Profilin-1 (pfn-1) of Caenorhabditis elegans is a small actin-binding protein. The site considered here was a patch of strands and loops flanked by helices, where hydrophobic side chains lay among charged and polar ones.

Target sequence: MSGWNAYIDTMTAAAPSIKRCAIVGAADGSVWARTEADNVFKASEEELKTFVALFNDVTQVPAKGADIEGVHYVVPRTEESLIFGKKENTGFFAVKTKSAVLIAVYEGPNEVAAQVRKAVESMQTYLNNAGY

Starting nanobody (VHH): QVQLQESGGGLVQPGGSLRLSCAASGFTFSDYYMYWVRQAPEKGLEWVSTISSSGSTIYYKDSVKGRFTVSRDNAKNTLYLQMNSLKPEDAAQYYCATDAPSGEPDLYWYDYRGQGTQVTVSS

Every structure was predicted, and every verdict on binding came from scoring those models, with nothing measured. Residues are numbered sequentially along each chain, without an antibody numbering scheme. Each trial modified the best design so far, called the parent.

The starting interface centred on target loop residues P76 and R77. Binder Y33, Y35 and Y59 lay against R77, which also formed a hydrogen bond with Y35 and a salt bridge with binder D99. Binder T50 hydrogen-bonded to the P76 backbone, and framework W47 covered target P62, V74 and P76.

## Trial 1: Y35F/W109D

Y35F/W109D was predicted to be severely damaging. In the parent, CDR1 residue Y35 hydrogen-bonded to target R77, and CDR3 residue W109 rested on target K86. The substitutions removed a hydroxyl and exchanged a large ring for a small acid. The variant could not be placed reliably, and neither change could be blamed alone.

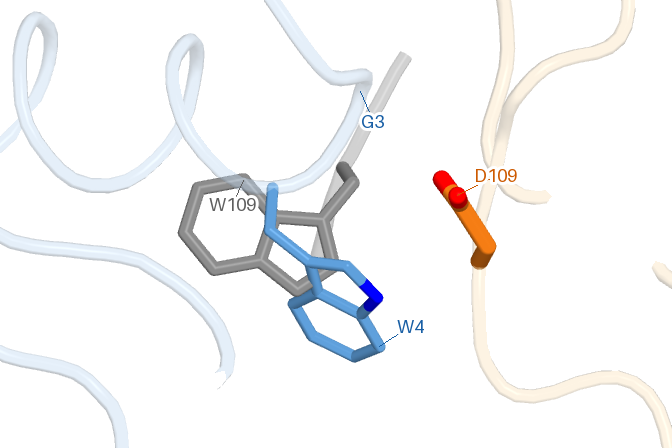
W109D near target G3 and W4, with the old binder overlaid on the new pose (old side chain gray, new orange, target blue). The close-ups each come from a single predicted structure, whose polar contacts are dashed; the description keeps to bonds found in a majority of the models.

## Trial 2: W109R/Y110A

W109R/Y110A was superior by the score and became the parent. Binder position 109 traded its contact with target K86 for a salt bridge to target E111, while position 110 had no stable partner before or after. The pose shifted: binder D111 left target N110, the binder G103 backbone hydrogen-bonded to target R77, and binder E104 met target F93 and paired with target R117. This broader CDR3 engagement may have explained the gain, though the two substitutions were not separated.

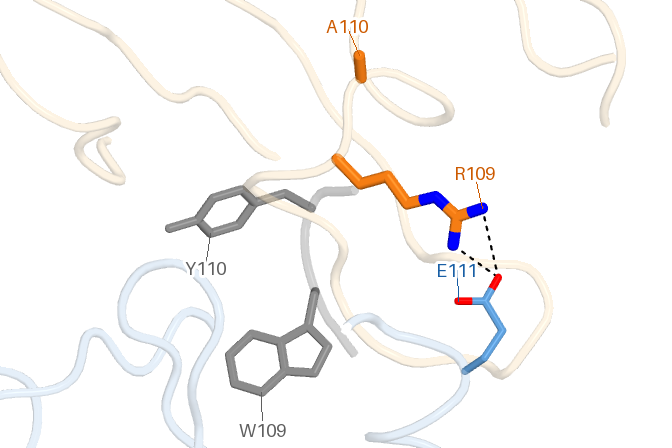
W109R/Y110A and target E111, with the old binder overlaid on the new pose.

## Trial 3: A110T

A110T was probably inferior by the score. Neither alanine nor threonine at this CDR3 position touched the target consistently, but the pose moved and binder R109 lost its salt bridge to target E111. Any effect was therefore likely indirect.

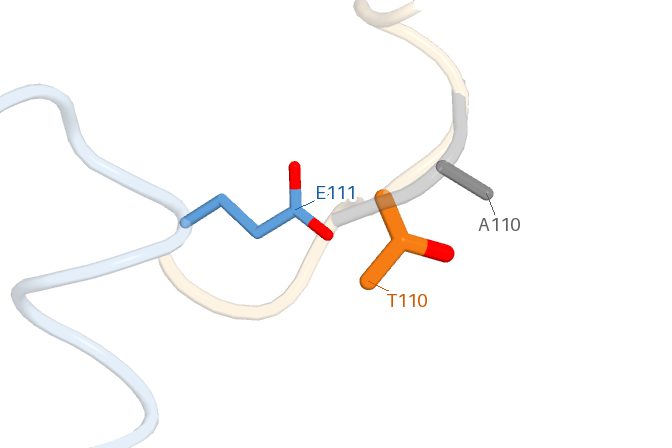
A110T and target E111, with the old binder superposed on the new pose.

## Trial 4: A100T/E104Y/A110V

The CDR3 combination A100T/E104Y/A110V was predicted to be tolerated, with no clear gain, so the parent stayed. Tyrosine at 104 replaced the salt bridge to target R117 with a hydrogen bond and spread across target F93, N110, A114 and R117. Binder T100 and V110 made no lasting contacts. Binder S102 gained a hydrogen bond to target N110, but Y35 and G103 lost theirs to target R77, so gains and losses may have cancelled.

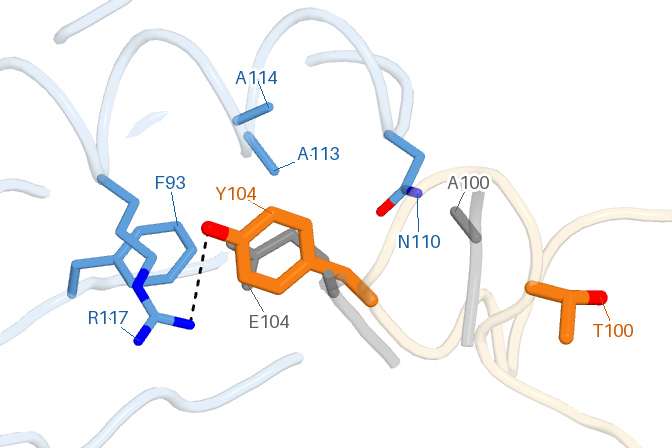
E104Y and A100T with target F93, N110, A113, A114 and R117.

## Trial 5: L107F/A110V

With L107F/A110V, the design was far inferior by the score. Binder L107, in CDR3, had rested against target P76, and the variant had no dependable binding mode. A larger, more rigid ring may have fitted poorly beside the proline, although the accompanying valine left the cause uncertain.

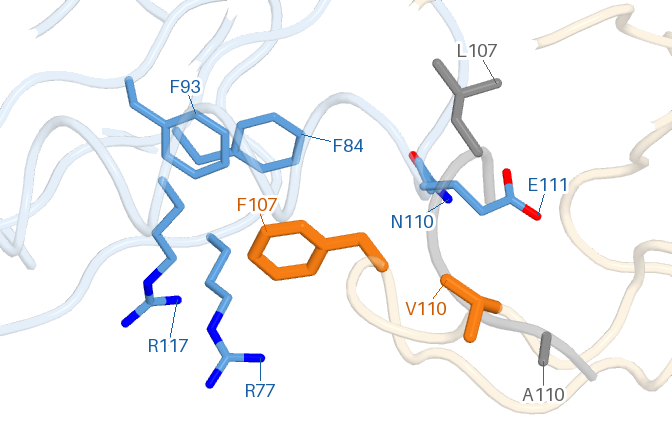
L107F/A110V with target R77, F84, F93, N110, E111 and R117, the old binder overlaid on the new pose.

## Trial 6: R109N

R109N was predicted to be advantageous and was carried forward. Asparagine gave up the salt bridge to target E111 and found no regular partner. Elsewhere in CDR3, however, S102 gained a hydrogen bond to target N110 and E104 reached target A114. Exposed salt bridges often contribute little because water competes for both charges, and releasing this one may have let the loop settle better.

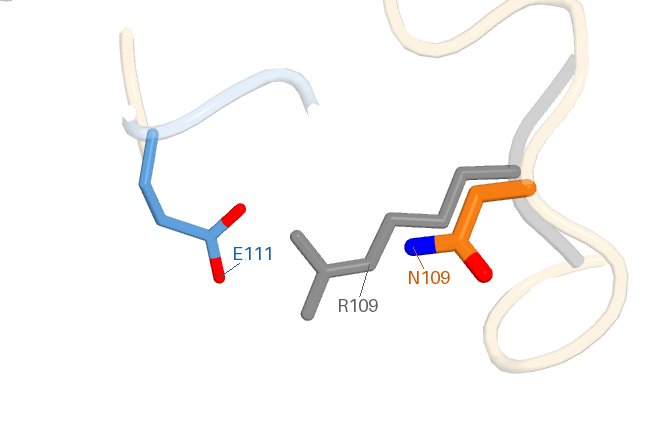
R109N beside target E111.

## Trial 7: A110T

On the new parent, A110T was predicted to be severely damaging. Binder A110 had no stable target contact, yet threonine left the complex without a reliable pose. The contacts did not explain this, nor did size alone, since the similarly sized valine had been accommodated in trial 4.

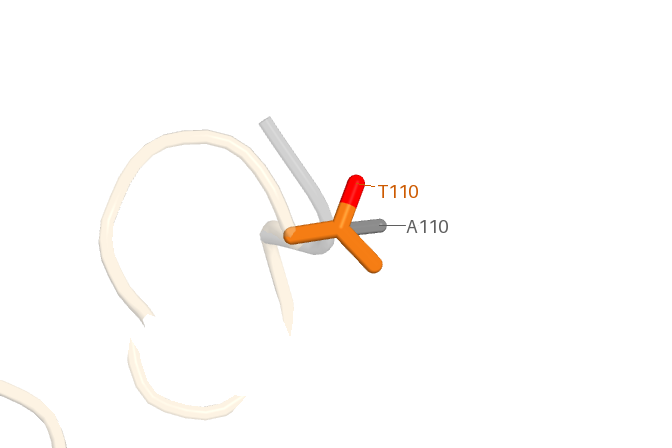
A110T, with the old binder overlaid on the new pose.

## Trial 8: A97V/N109R/A110V

A97V/N109R/A110V was far inferior by the score. The nanobody adopted a different pose, in which V97, at the base of CDR3, touched target P109, a contact alanine had not made. Binder R109 only grazed target N110, and V110 had no consistent partner. A new contact evidently did not compensate for the overall change, which could not be assigned to one substitution.

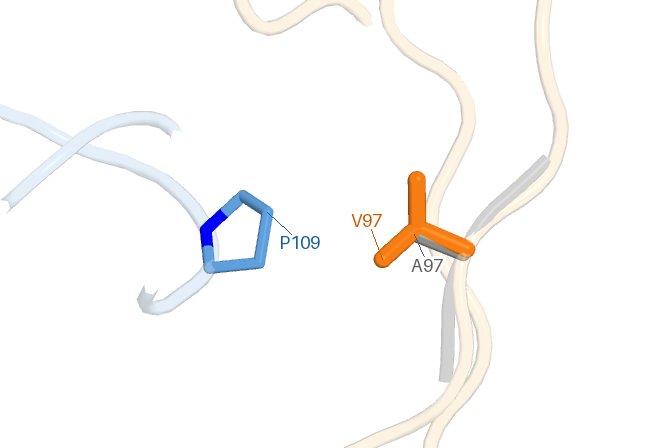
A97V and target P109, with the old binder superposed on the new pose.

## Trial 9: D31R/N109R/A110V

D31R/N109R/A110V was predicted to be highly damaging. Neither position 31 in CDR1, whose charge was reversed, nor binder position 110 engaged the target before or after. R109 restored the bridge to target E111, but framework D62 lost its bridge to target K64, binder E104 left target F93, and the binder P105 backbone lost a hydrogen bond to target N110. These indirect losses may have outweighed the recovered pair.

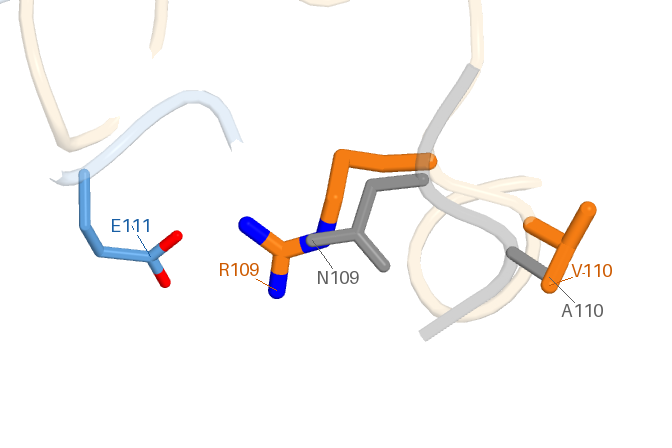
N109R/A110V with target E111.

## Trial 10: A100T/S102E

A100T/S102E was superior by the score, and both substitutions entered the parent. T100 lay against target N110, where alanine had made no steady contact, and E102 exchanged serine's hydrogen bond to that asparagine for contact with target A114. Binder E104 switched its salt bridge from target R117 to K86. Although backbone hydrogen bonds from binder E104 and P105 to target N110 were lost, added packing along the target helix plausibly compensated.

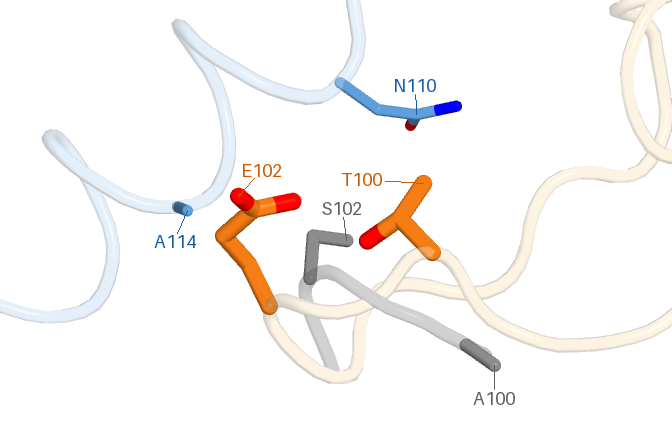
S102E and A100T with target N110 and A114.

## Trial 11: E102S/N109R/A110V

The E102S/N109R/A110V variant was inferior by the score. The shorter serine only brushed target A114 and R117, while R109 and V110 found no stable partners. Binder E104 turned back from target K86 to R117 and lost contact with target N110 and A113, suggesting a looser fit against the helix.

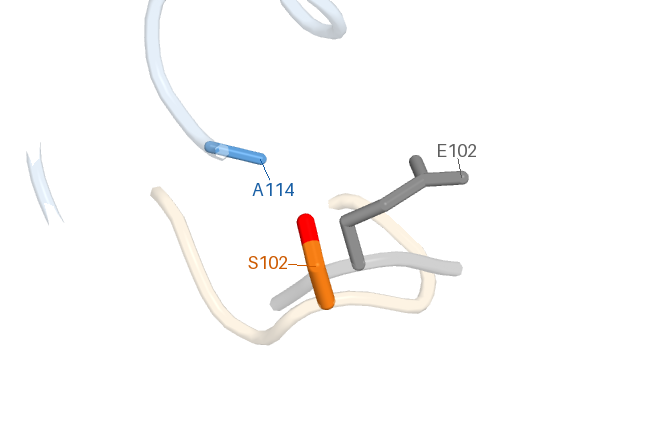
E102S beside target A114.

## Trial 12: Y35W/G103W

Introducing two tryptophans, Y35W/G103W, was predicted to be severely damaging. The binder's Y35 side chain and G103 backbone had both hydrogen-bonded to target R77, and no trustworthy pose remained. Tryptophan lacks tyrosine's hydroxyl and glycine's backbone freedom, so either replacement could have disrupted the arrangement around the arginine.

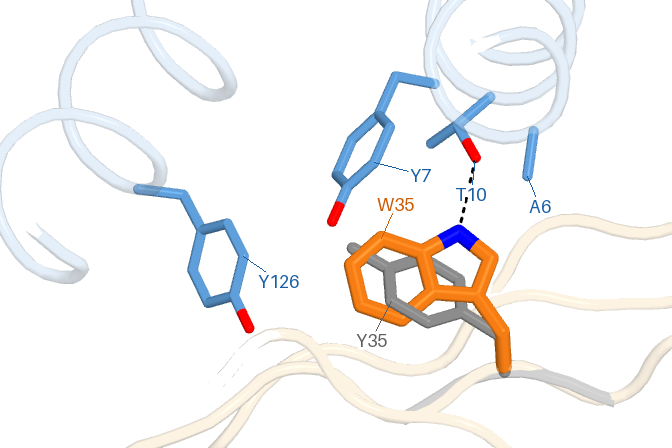
Y35W with target A6, Y7, T10 and Y126, the old binder overlaid on the new pose.

## Trial 13: T100Y/N109R/A110V

By the score, T100Y/N109R/A110V was inferior. Tyrosine did not keep threonine's contact with target N110, R109 scarcely reached target E111, and V110 remained unengaged. Binder E102 left target A114 and approached the like charge of target E111, while binder E104 again swapped target K86 for R117. The bulky ring may have displaced this stretch of CDR3.

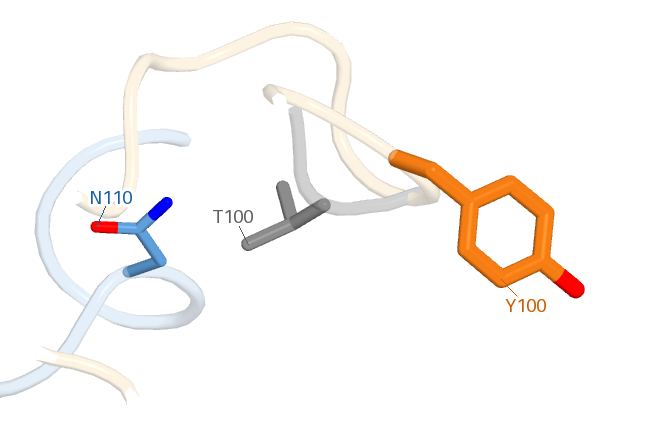
T100Y beside target N110.

## Trial 14: N109R/A110V

N109R/A110V alone was predicted to be tolerated, scoring about level with the parent, which was retained. R109 formed its salt bridge to target E111 without evident net benefit, and V110 made no lasting contact. Because trials 11 and 13 shared this parent and this pair, their losses pointed to E102S and T100Y, respectively. The comparison was less direct for trials 8 and 9, which had an earlier parent.

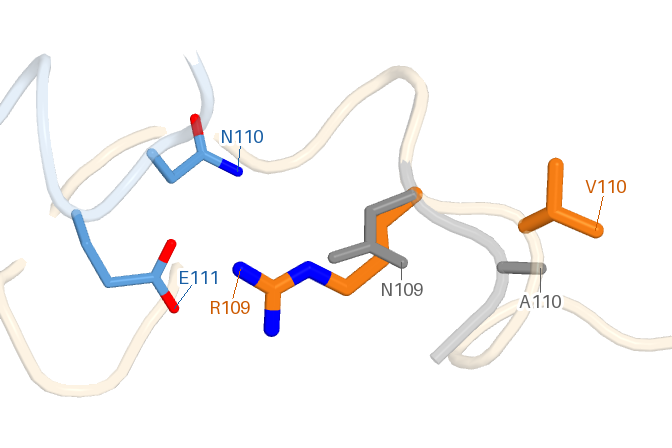
N109R/A110V with target N110 and E111.

## The final design and its interface

The best design came from trial 10. It carried A100T/S102E/W109N/Y110A relative to the start, was far superior to it by the score, and had a confidently predicted interface.

Final sequence: QVQLQESGGGLVQPGGSLRLSCAASGFTFSDYYMYWVRQAPEKGLEWVSTISSSGSTIYYKDSVKGRFTVSRDNAKNTLYLQMNSLKPEDAAQYYCATDTPEGEPDLYNADYRGQGTQVTVSS

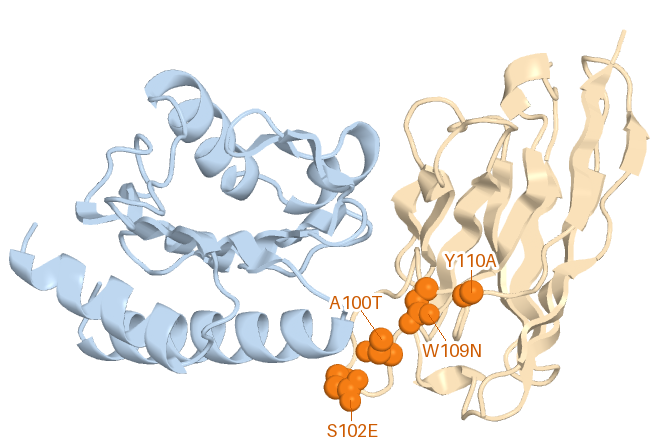
The whole final complex, with the target pale blue, the binder pale orange and side chains that differ from the start as orange spheres.

The predictions favored a binder that enclosed target P76 and R77. Binder Y33, Y35, W47 and Y59 supplied aromatic surfaces, P105 and L107 added aliphatic packing on the proline, and D99 countered the arginine's charge. Hydrogen bonds came from binder Y35, T50 and the G103 backbone, while framework D62 paired with target K64. Most of these roles were inferred from contacts, without individual tests.

Against the target helix bearing N110 and A114, the models favored a compact threonine at binder position 100 and glutamate at 102. Binder E104 then packed on that helix and target F93 while pairing with target K86. At binder positions 109 and 110, asparagine and alanine served well without touching the target, and a salt bridge to target E111 was dispensable.

The predictions argued against threonine at binder position 110, tyrosine at 100 and a return to serine at 102. They also disfavored the combinations containing D31R or A97V, and those that altered binder Y35, G103 or L107 around the target's central loop.